# Fitting an antibody to a thioesterase surface

How does an antibody grip a surface where greasy side chains lie among charged ones? Covering a leucine pays, but burying the neighboring glutamate without a partner costs. That is the problem posed by the strands and loops of this target, a thioesterase superfamily protein from Betaproteobacteria.

Target sequence: MNTSQARIPTLRVRALPSSTNAYGQVQAGWLMGQIDMAGSMVAERLSKGPVTTVAVNAFQFAAPIQVGDTVSLYVDTLRVGQKSLTFKICVLAERLQGEEVLVTEVIVTFVAIDSNGKSRLLSKAD

Starting antibody Fv: VH: EVQLVQSGAEVKKPGESLKISCKGSGYKFTSYWIAWVRQMPGKGLEWMGMIFPSNSVKRYSPSFQGQVTISADKSITTAYLQWSSLKASDTAMYYCARSSVRGDPESLYWGQGTLVTVSS VL: DIVMTQTPLSSPVTLGQPASISCRSSQSLDISKGENGLSWLQQRPGQPPRLLIYKGSNRASGVPDRFSGSGAGTDFTLKISRVEAEDVGVYYCMQILLTPWTFGGGTKVEIK

Computed backbone of the complex, before any changes:
Amino acid sequence: MNTSQARIPTLRVRALPSSTNAYGQVQAGWLMGQIDMAGSMVAERLSKGPVTTVAVNAFQFAAPIQVGDTVSLYVDTLRVGQKSLTFKICVLAERLQGEEVLVTEVIVTFVAIDSNGKSRLLSKAD
Amino acid sequence: EVQLVQSGAEVKKPGESLKISCKGSGYKFTSYWIAWVRQMPGKGLEWMGMIFPSNSVKRYSPSFQGQVTISADKSITTAYLQWSSLKASDTAMYYCARSSVRGDPESLYWGQGTLVTVSS
Amino acid sequence: DIVMTQTPLSSPVTLGQPASISCRSSQSLDISKGENGLSWLQQRPGQPPRLLIYKGSNRASGVPDRFSGSGAGTDFTLKISRVEAEDVGVYYCMQILLTPWTFGGGTKVEIK
């Protein structure tokens, strides 16, 4: 057995032409949507209910995403508060030719909410 | 077997340039951070910065930003730490360390260290 | 930056007796599933650091079971149940969850 086992990403998605602007560039907003989706999936499970994004820190692109890239998002829990959850989300892109590049690392904070959109304790799902 | 092999000890004078190396083997070099850590004589460990060799993403400690250059050559699986003008206070042991970008701290491995002595 | 504070600075120990090292972080290192981001390094005289304990309590490969890590939140402890001659060295707590990576000031374990 190999000494390390590859981690399964929280979200893996292919960048498609539908994700591009008028100049054929994959939009940062598309990636932000993927980041929010990946983080919220984990946050929803931990909070057992709906969450809302309250902060995105240190979001800088180290490399662009290209059409055809396989984009993998890895979510690590950094903090579990009374009502909030903070994650580090690492974004890797595999180019069509197989090279893997680091696109970004971002810190995202979610807050658990009730059916009225007000914050709630993680222990109380609505 | 994961190995990080660093270049040999250096004796330098203030004002000279220096580039020390860390060669990784036994793993996919481009998929892990290579960090540099300083240990001044008789002192603890200080993180200087790190590089992701695939696309040369760099992070520097604020204390070392602008003081050193971190680089990598993925074709020979080697990371570098470079000074344009050494100071006597740069006398220290310098370690490279591999770290997972994916949050696997058990993947942390250390090189053997490179002693840099800077004296007039 | 996460400040790591280690005590004691020096721990002289009689061979075969236990040693205990404390680390306090300036903010919680807790992560999901009861895990935390606290690691312990061992640096024997003249050698590079090596990973001893990760995620607060997991022993790295090849680390004897006389080493144990415990703690949560901001307070962490490394214990050596029976100190052997080969355990002489400096021990550091460390976090690499966030940059900059930060280390405790180190604790020297020595045989008296």
């Amino acid at each position: 057995m190999n000494t390390s086992q590859a981690r399964i990403p929280t979200l893996r998605v292919r960048a498609l032409p539908s994700s591009t602007n008028a100049y054929g560039q994959v939009q940062a907003g598309w990636l932000m949507g993927q980041i929010d989706m990946a983080g919220s999936m984990v946050a929803e499970r931990l909070s057992k209910g709906p969450v809302t994004t309250v902060a995105v820190n240190a979001f800088q692109f180290a490399a662009p995403i290209q059409v055809g890239d396989t984009v993998s998002l890895y979510v690590d829990t950094l903090r579990v508060g009374q009502k909030s959850l903070t994650f580090k989300i690492c974004v890797l892109a595999e180019r069509l030719q197989g090279e893997e590049v680091l696109v970004t690392e971002v810190i995202v904070t979610f807050v658990a909410i009730d059916s009225n959109g007000k914050s709630r304790l993680l222990s109380k799902a609505d | 077997e994961v190995q990080l092999v660093q270049s040999g000890a250096e004796v330098k004078k203030p004002g000279e340039s220096l580039k020390i190396s860390c060669k990784g083997s036994g793993y996919k070099f481009t998929s892990y951070w290579i960090a540099w850590v300083r240990q001044m004589p008789g002192k603890g460990l200080e993180w200087m910065g790190m590089i992701f060799p695939s696309n040369s993403v760099k992070r520097y400690s604020p204390s070392f930003q602008g003081q050193v250059t971190i680089s990598a050559d993925k074709s020979i699986t080697t990371a570098y730490l470079q000074w344009s003008s050494l100071k006597a206070s740069d006398t220290a042991m310098y370690y490279c360390a591999r770290s997972s970008v994916r949050g696997d701290p058990e993947s942390l491995y250390w090189g053997q260290g490179t002693l840099v002595t800077v004296s007039s | 930056d996460i400040v790591m504070t280690q005590t004691p600075l020096s721990s002289p120990v009689t061979l075969g007796q236990p040693a205990s090292i404390s680390c306090r972080s300036s903010q919680s290192l807790d992560i999901s599933k009861g895990e935390n981001g606290l690691s312990w390094l061992q640096q024997r005289p003249g050698q590079p650091p090596r990973l001893l304990i990760y995620k607060g309590s997991n022993r790295a490969s090849g680390v004897p079971d006389r080493f144990s890590g415990s703690g949560a939140g901001t307070d962490f402890t490394l214990k050596i149940s029976r100190v052997e001659a080969e355990d002489v060295g400096v021990y550091y707590c460390m976090q690499i969850l966030l940059t900059p990576w930060t280390f405790g000031g180190g604790t020297k374990v020595e045989i008296k």

All structures and changes in binding here come from computer prediction, with nothing measured at the bench. Each step mutates the baseline, the best design so far. Antibody residues are marked VH or VL, and numbering runs sequentially along each chain.

## Step 1: VH S99->M / VL D30->L / VL S32->G

VH S99 has no steady contact, VL D30 grazes target L78 and R79, and VL S32 grazes target T77. Can these polar side chains go?

Result: The variant ranks worse and is dropped. It cannot be placed reliably on the target, so contacts offer no explanation.

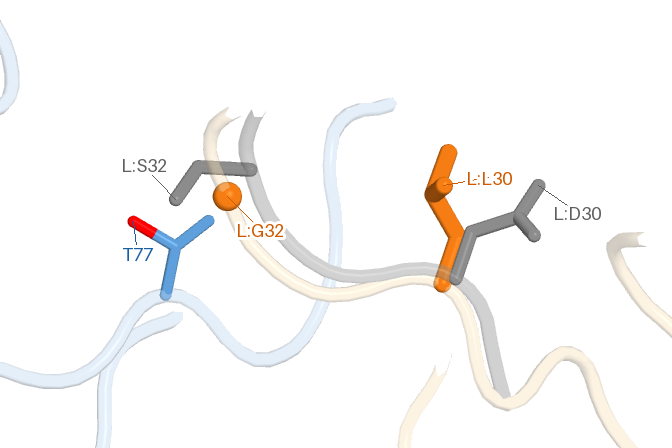
VL D30->L / VL S32->G near target T77, with old side chains gray, new ones orange and target residues blue. Throughout, dashed lines are the polar contacts of just the one model drawn; the discussion ignores those that don't recur across predictions.

## Step 2: VH N55->I / VL Q27->M / VL D30->Y

VH N55, in CDR-H2, rests against target V101 and hydrogen-bonds to the backbone of target L102. VL Q27 and D30 both brush target R79. Would greasier residues serve?

Result: The calculation strongly disfavors the set, and the pose is uncertain. Isoleucine's side chain cannot supply that hydrogen bond, one possible cost.

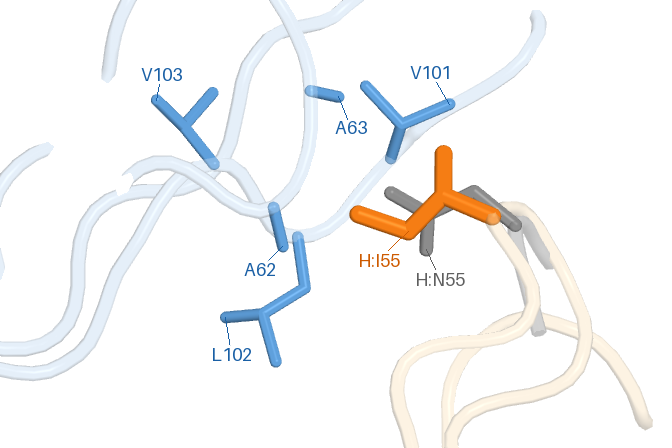
VH N55->I beside target A62, V101 and L102.

## Step 3: VH V57->M

VH V57, also in CDR-H2, sits against target A62 and L102. Is there room for something longer?

Result: This is a far poorer predicted binder, with no dependable pose. The mutation stands alone, suggesting that compact valine fits where long, flexible methionine does not.

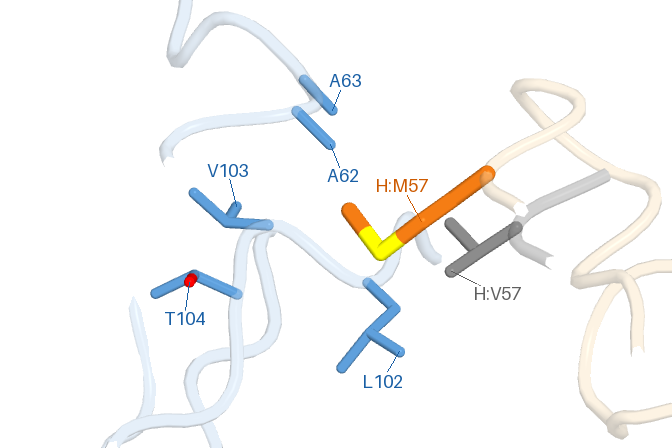
VH V57->M near target A62, A63 and L102.

## Step 4: VH N55->V / VL Q27->E / VL S28->Y

VH N55 bonds to the target backbone, VL Q27 skims target R79, and VL S28 has no steady partner. What happens with valine, an acid and a ring in their places?

Result: The design ranks far worse, its placement unresolved. As in step 2, losing asparagine's amide may matter, although both steps also change VL Q27.

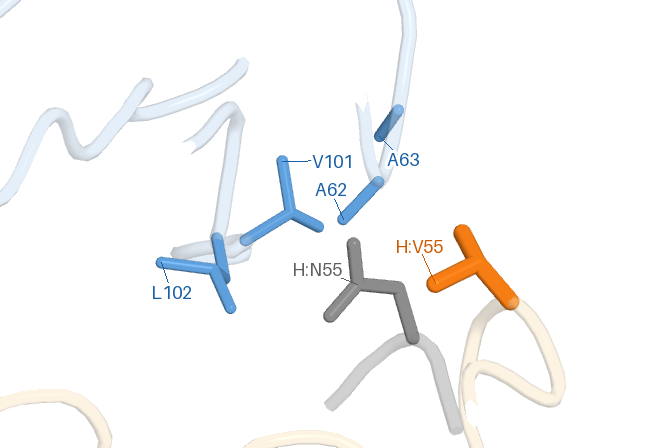
VH N55->V beside target V101 and L102.

## Step 5: VH W33->F / VH S54->Y

VH W33, in CDR-H1, leans on target L102, while VH S54 hydrogen-bonds to the backbone of target E100. Can one shrink while the other grows?

Result: The pair is predicted to be very harmful. Without a trustworthy pose, reduced cover for the leucine and crowding by tyrosine both remain guesses.

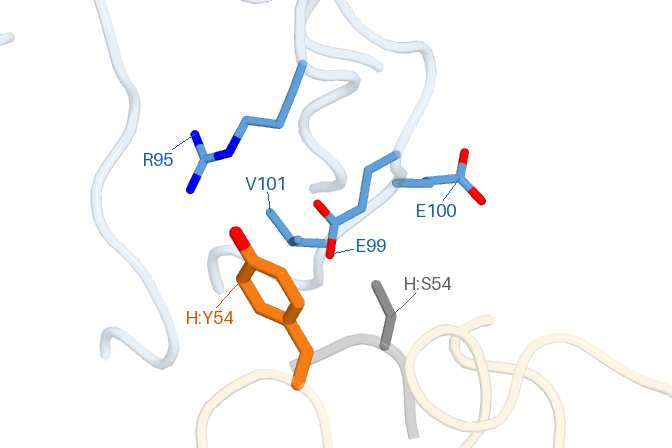
VH S54->Y near target E99, E100 and V101.

## Step 6: VH N55->R / VH R102->Q / VL I31->F

VH R102, in CDR-H3, lies against target Y74 and L92 and forms a salt bridge with target E100. VH N55 holds the target backbone, and VL I31 touches target T77. What if the positive charge changes loops and the isoleucine becomes aromatic?

Result: The ranking falls steeply, and no clear pose emerges. Three contacting residues change together, so the blame cannot be assigned.

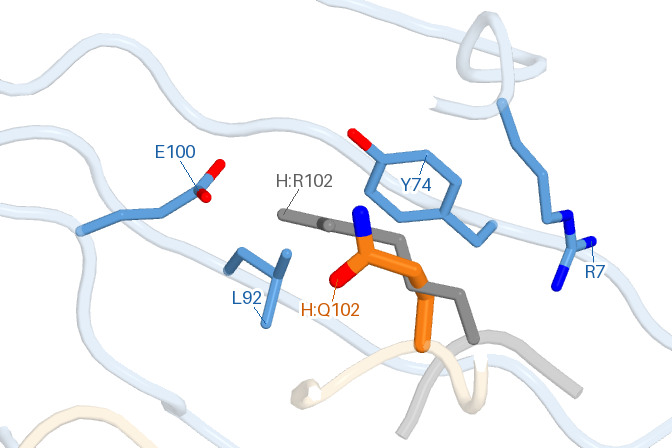
VH R102->Q among target R7, Y74, L92 and E100.

## Step 7: VH F52->L / VL S32->R / VL L97->Y

VH F52 presses on target L102, and VL S32 brushes target T77. VL L97, in CDR-L3, meets target L78 and bonds through its backbone to target K88. Can bulk be redistributed among them?

Result: The combination is heavily disfavored, with no reliable geometry. It may disturb the fit around either target leucine.

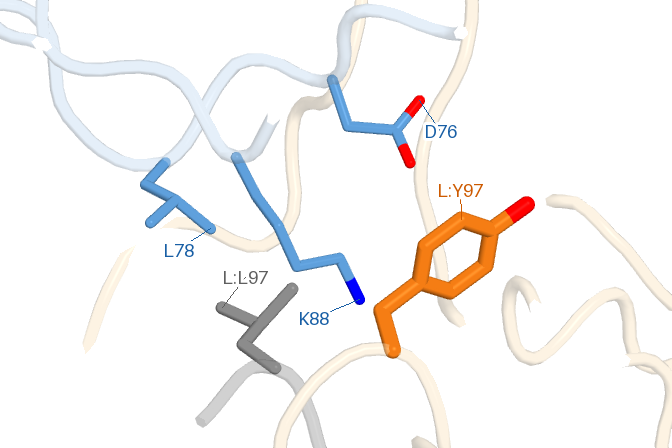
VL L97->Y near target D76, L78 and K88.

## Step 8: VH F52->H / VH V57->I / VL S32->P

VH F52 and V57 both contact target L102, while VL S32 scarcely reaches target T77. How do a polar ring, an extra carbon and a proline fare?

Result: They give a much poorer predicted binder of uncertain pose. Histidine may suit the leucine poorly, isoleucine may crowd it, or proline may bend CDR-L1.

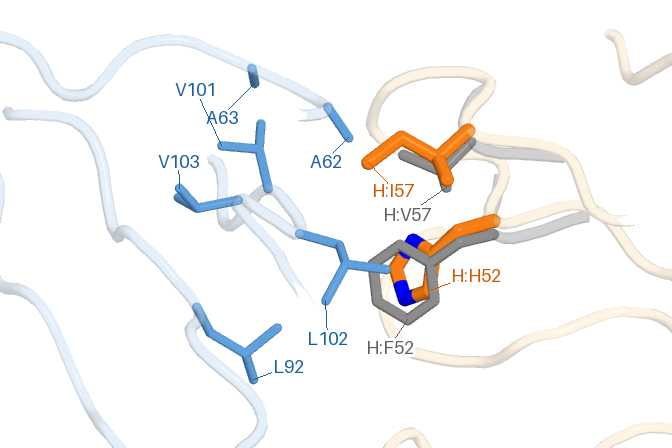
VH F52->H / VH V57->I around target A62, V101 and L102.

## Step 9: VH R59->Y / VL Q27->W / VL L97->M

VH R59 grazes target E105, VL Q27 grazes target R79, and VL L97 rests on target L78. Do two aromatics and a methionine extend the interface?

Result: The variant ranks far worse and has no credible pose. Removing a positive charge near target E105 could contribute. The starting design remains the baseline.

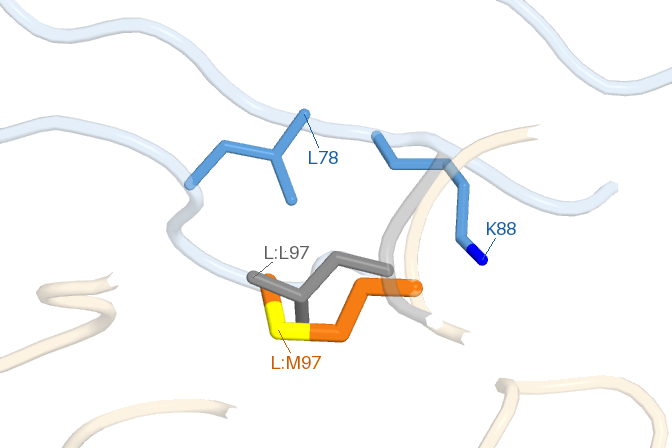
VL L97->M beside target L78 and K88.

## Step 10: VH V101->I / VL I31->L / VL G37->A

VH V101, in CDR-H3, contacts target C90, VL I31 contacts target T77, and VL G37 has no steady partner. What do conservative mutations do?

Result: They are predicted to be harmless but bring no gain, so the baseline stays. VH I101 reaches target L92 and L102, while VL L31 loosens from target T77 and VH R102 loses its bridge to target E100. Gains and losses may cancel.

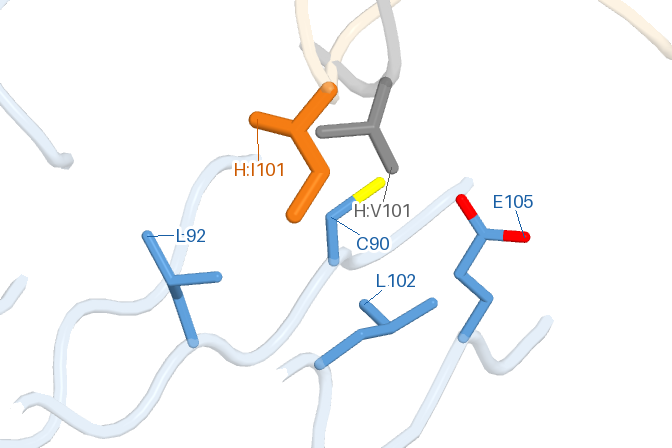
VH V101->I among target C90, L92 and L102.

## Step 11: VH D104->E / VL L29->V / VL I31->E

Neither VH D104 nor VL L29 steadily touches the target, and VL I31 lies against target T77. What follows from a longer acid, a smaller hydrophobe and a new negative charge?

Result: The design ranks far better and becomes the baseline. VH E104, VL V29 and VL E31 only graze target R7, L78 and T77, respectively. However, VH R102 switches its salt bridge from target E100 to D76 and gains a backbone hydrogen bond to target K88, while VH V101 moves from target C90 to L92. The benefit may therefore be indirect, through a reseated CDR-H3, and no single mutation can claim it.

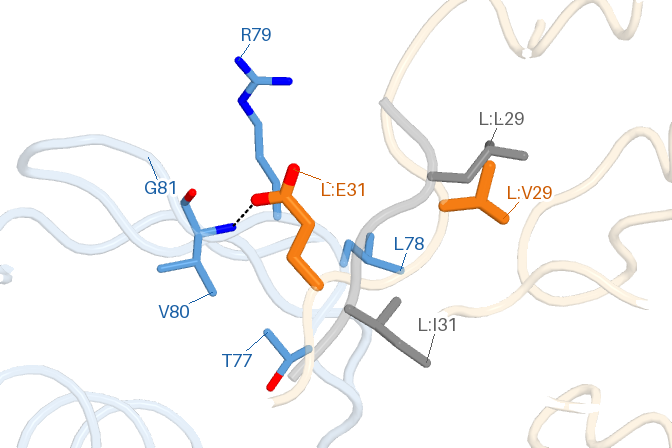
VL L29->V / VL I31->E near target T77, L78 and R79.

## Step 12: VH S54->A

VH S54 now hydrogen-bonds to target E99 and the backbone of target E100. How much is its hydroxyl worth?

Result: The ranking hardly moves, and serine is retained. Alanine nestles against target V101, and VL Q27 gains a hydrogen bond to target R79. The hydroxyl seems dispensable, perhaps because water can satisfy the same partners.

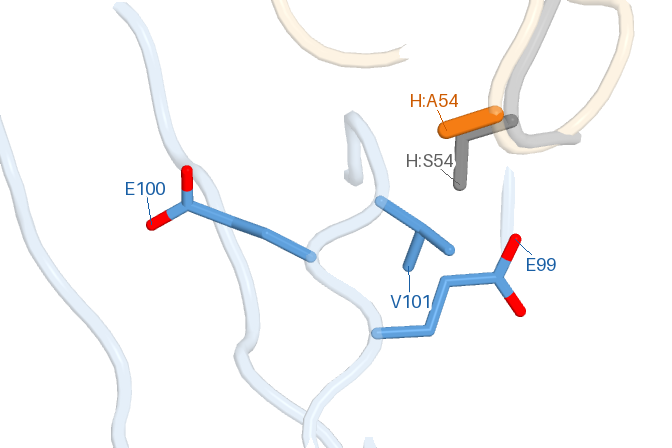
VH S54->A beside target E99, E100 and V101.

## Step 13: VH G103->D

VH G103, in CDR-H3, lightly touches target K88. What happens when this flexible glycine becomes an acid?

Result: The mutation is predicted to be helpful and joins the baseline. The pose shifts, leaving VH D103 brushing target S4, Q5 and R7. VH V101 trades target L92 for Y74 and C90, and its backbone bonds to target R7. The VH R102 bridge to target D76 disappears, as does the VH S54 bond to target E99. Aspartate probably acts by repositioning the loop, since its own contacts are faint.

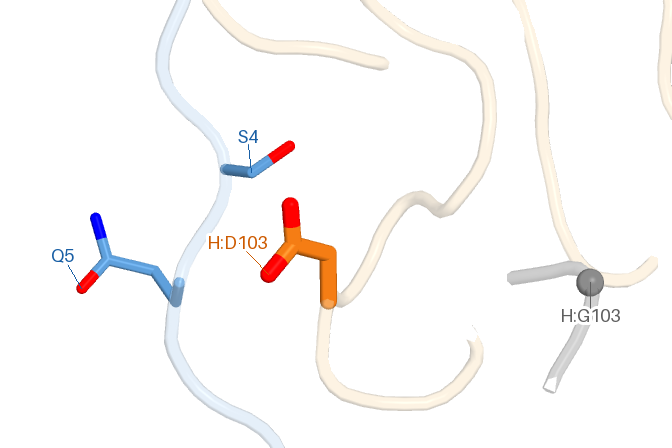
VH G103->D near target S4 and Q5.

## Step 14: VH F29->K / VL K33->I

VH F29, in CDR-H1, has no steady contact, and VL K33 just reaches target L46. What if one chain gains a lysine while the other loses one?

Result: The calculation favors the pair, and both carry forward. VH K29 lies along target E100 and forms a salt bridge with it, while VL I33 skims target L78. VH S31 also settles against target E100 and VH V101 regains target L92, though two hydrogen bonds elsewhere vanish. Charge pairing is a plausible reason, but neither mutation is tested alone.

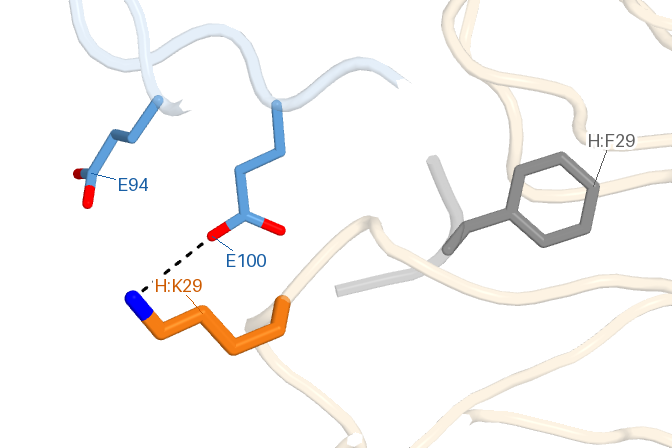
VH F29->K near target E94 and E100.

## Step 15: VH D103->E

VH D103 only brushes target S4, Q5 and R7. Does a longer reach help?

Result: The variant ranks about the same, so aspartate stays. Glutamate hydrogen-bonds to target S4, but VH Y109 loses its bond to that residue's backbone, apparently an even trade.

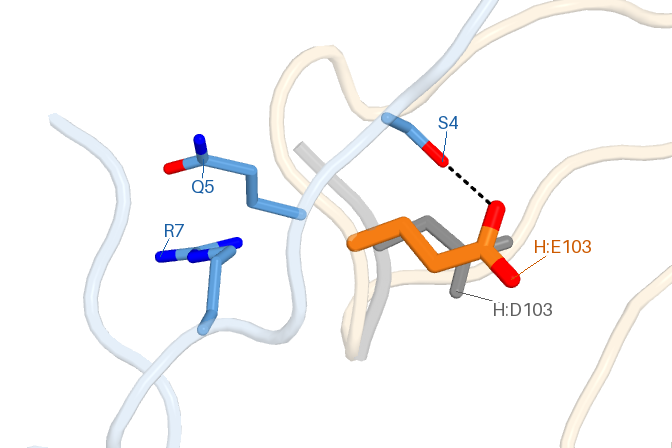
VH D103->E beside target S4, Q5 and R7.

## What this target wants

The best design comes from step 14 and is a far better predicted binder than the start. It carries VH F29->K / G103->D / D104->E and VL L29->V / I31->E / K33->I, and its interface is modelled with confidence.

Final sequence: VH: EVQLVQSGAEVKKPGESLKISCKGSGYKKTSYWIAWVRQMPGKGLEWMGMIFPSNSVKRYSPSFQGQVTISADKSITTAYLQWSSLKASDTAMYYCARSSVRDEPESLYWGQGTLVTVSS VL: DIVMTQTPLSSPVTLGQPASISCRSSQSVDESIGENGLSWLQQRPGQPPRLLIYKGSNRASGVPDRFSGSGAGTDFTLKISRVEAEDVGVYYCMQILLTPWTFGGGTKVEIK

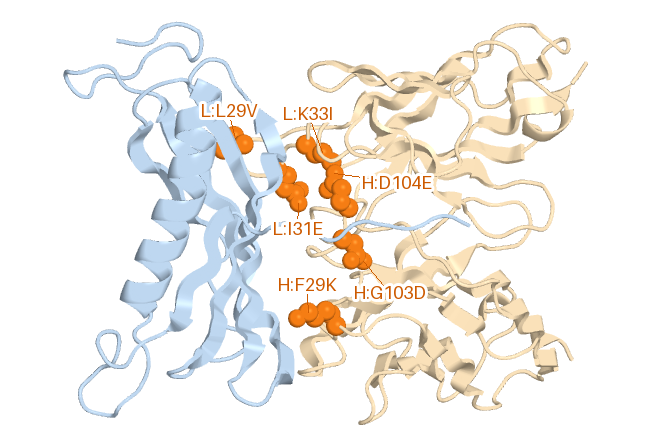
The final complex, with the target pale blue, the binder pale orange and side chains that differ from the start as orange spheres.

The predictions favor hydrophobic cover for the target's leucines: aromatic VH W33 and F52 and compact VH V57 around target L102, and VL L97 and L98 on target L78. In CDR-H3, VH V101 and R102 cover target Y74 and L92 while their backbones bond to target R7.

Around these patches, the favored design supplies polar partners. VH N55 offers an amide to the target backbone, and basic VH K29 and R59 pair with target E100 and E105. Either acid serves at VH 103, and either serine or alanine at VH 54.

The calculation argues against methionine at VH 57. Every set that replaces VH W33, F52, N55, R59 or R102, or VL L97, also ranks far worse, although those mutations are tried only in groups and only on the starting design. The predicted gains come from keeping these residues and changing loop positions with little contact of their own.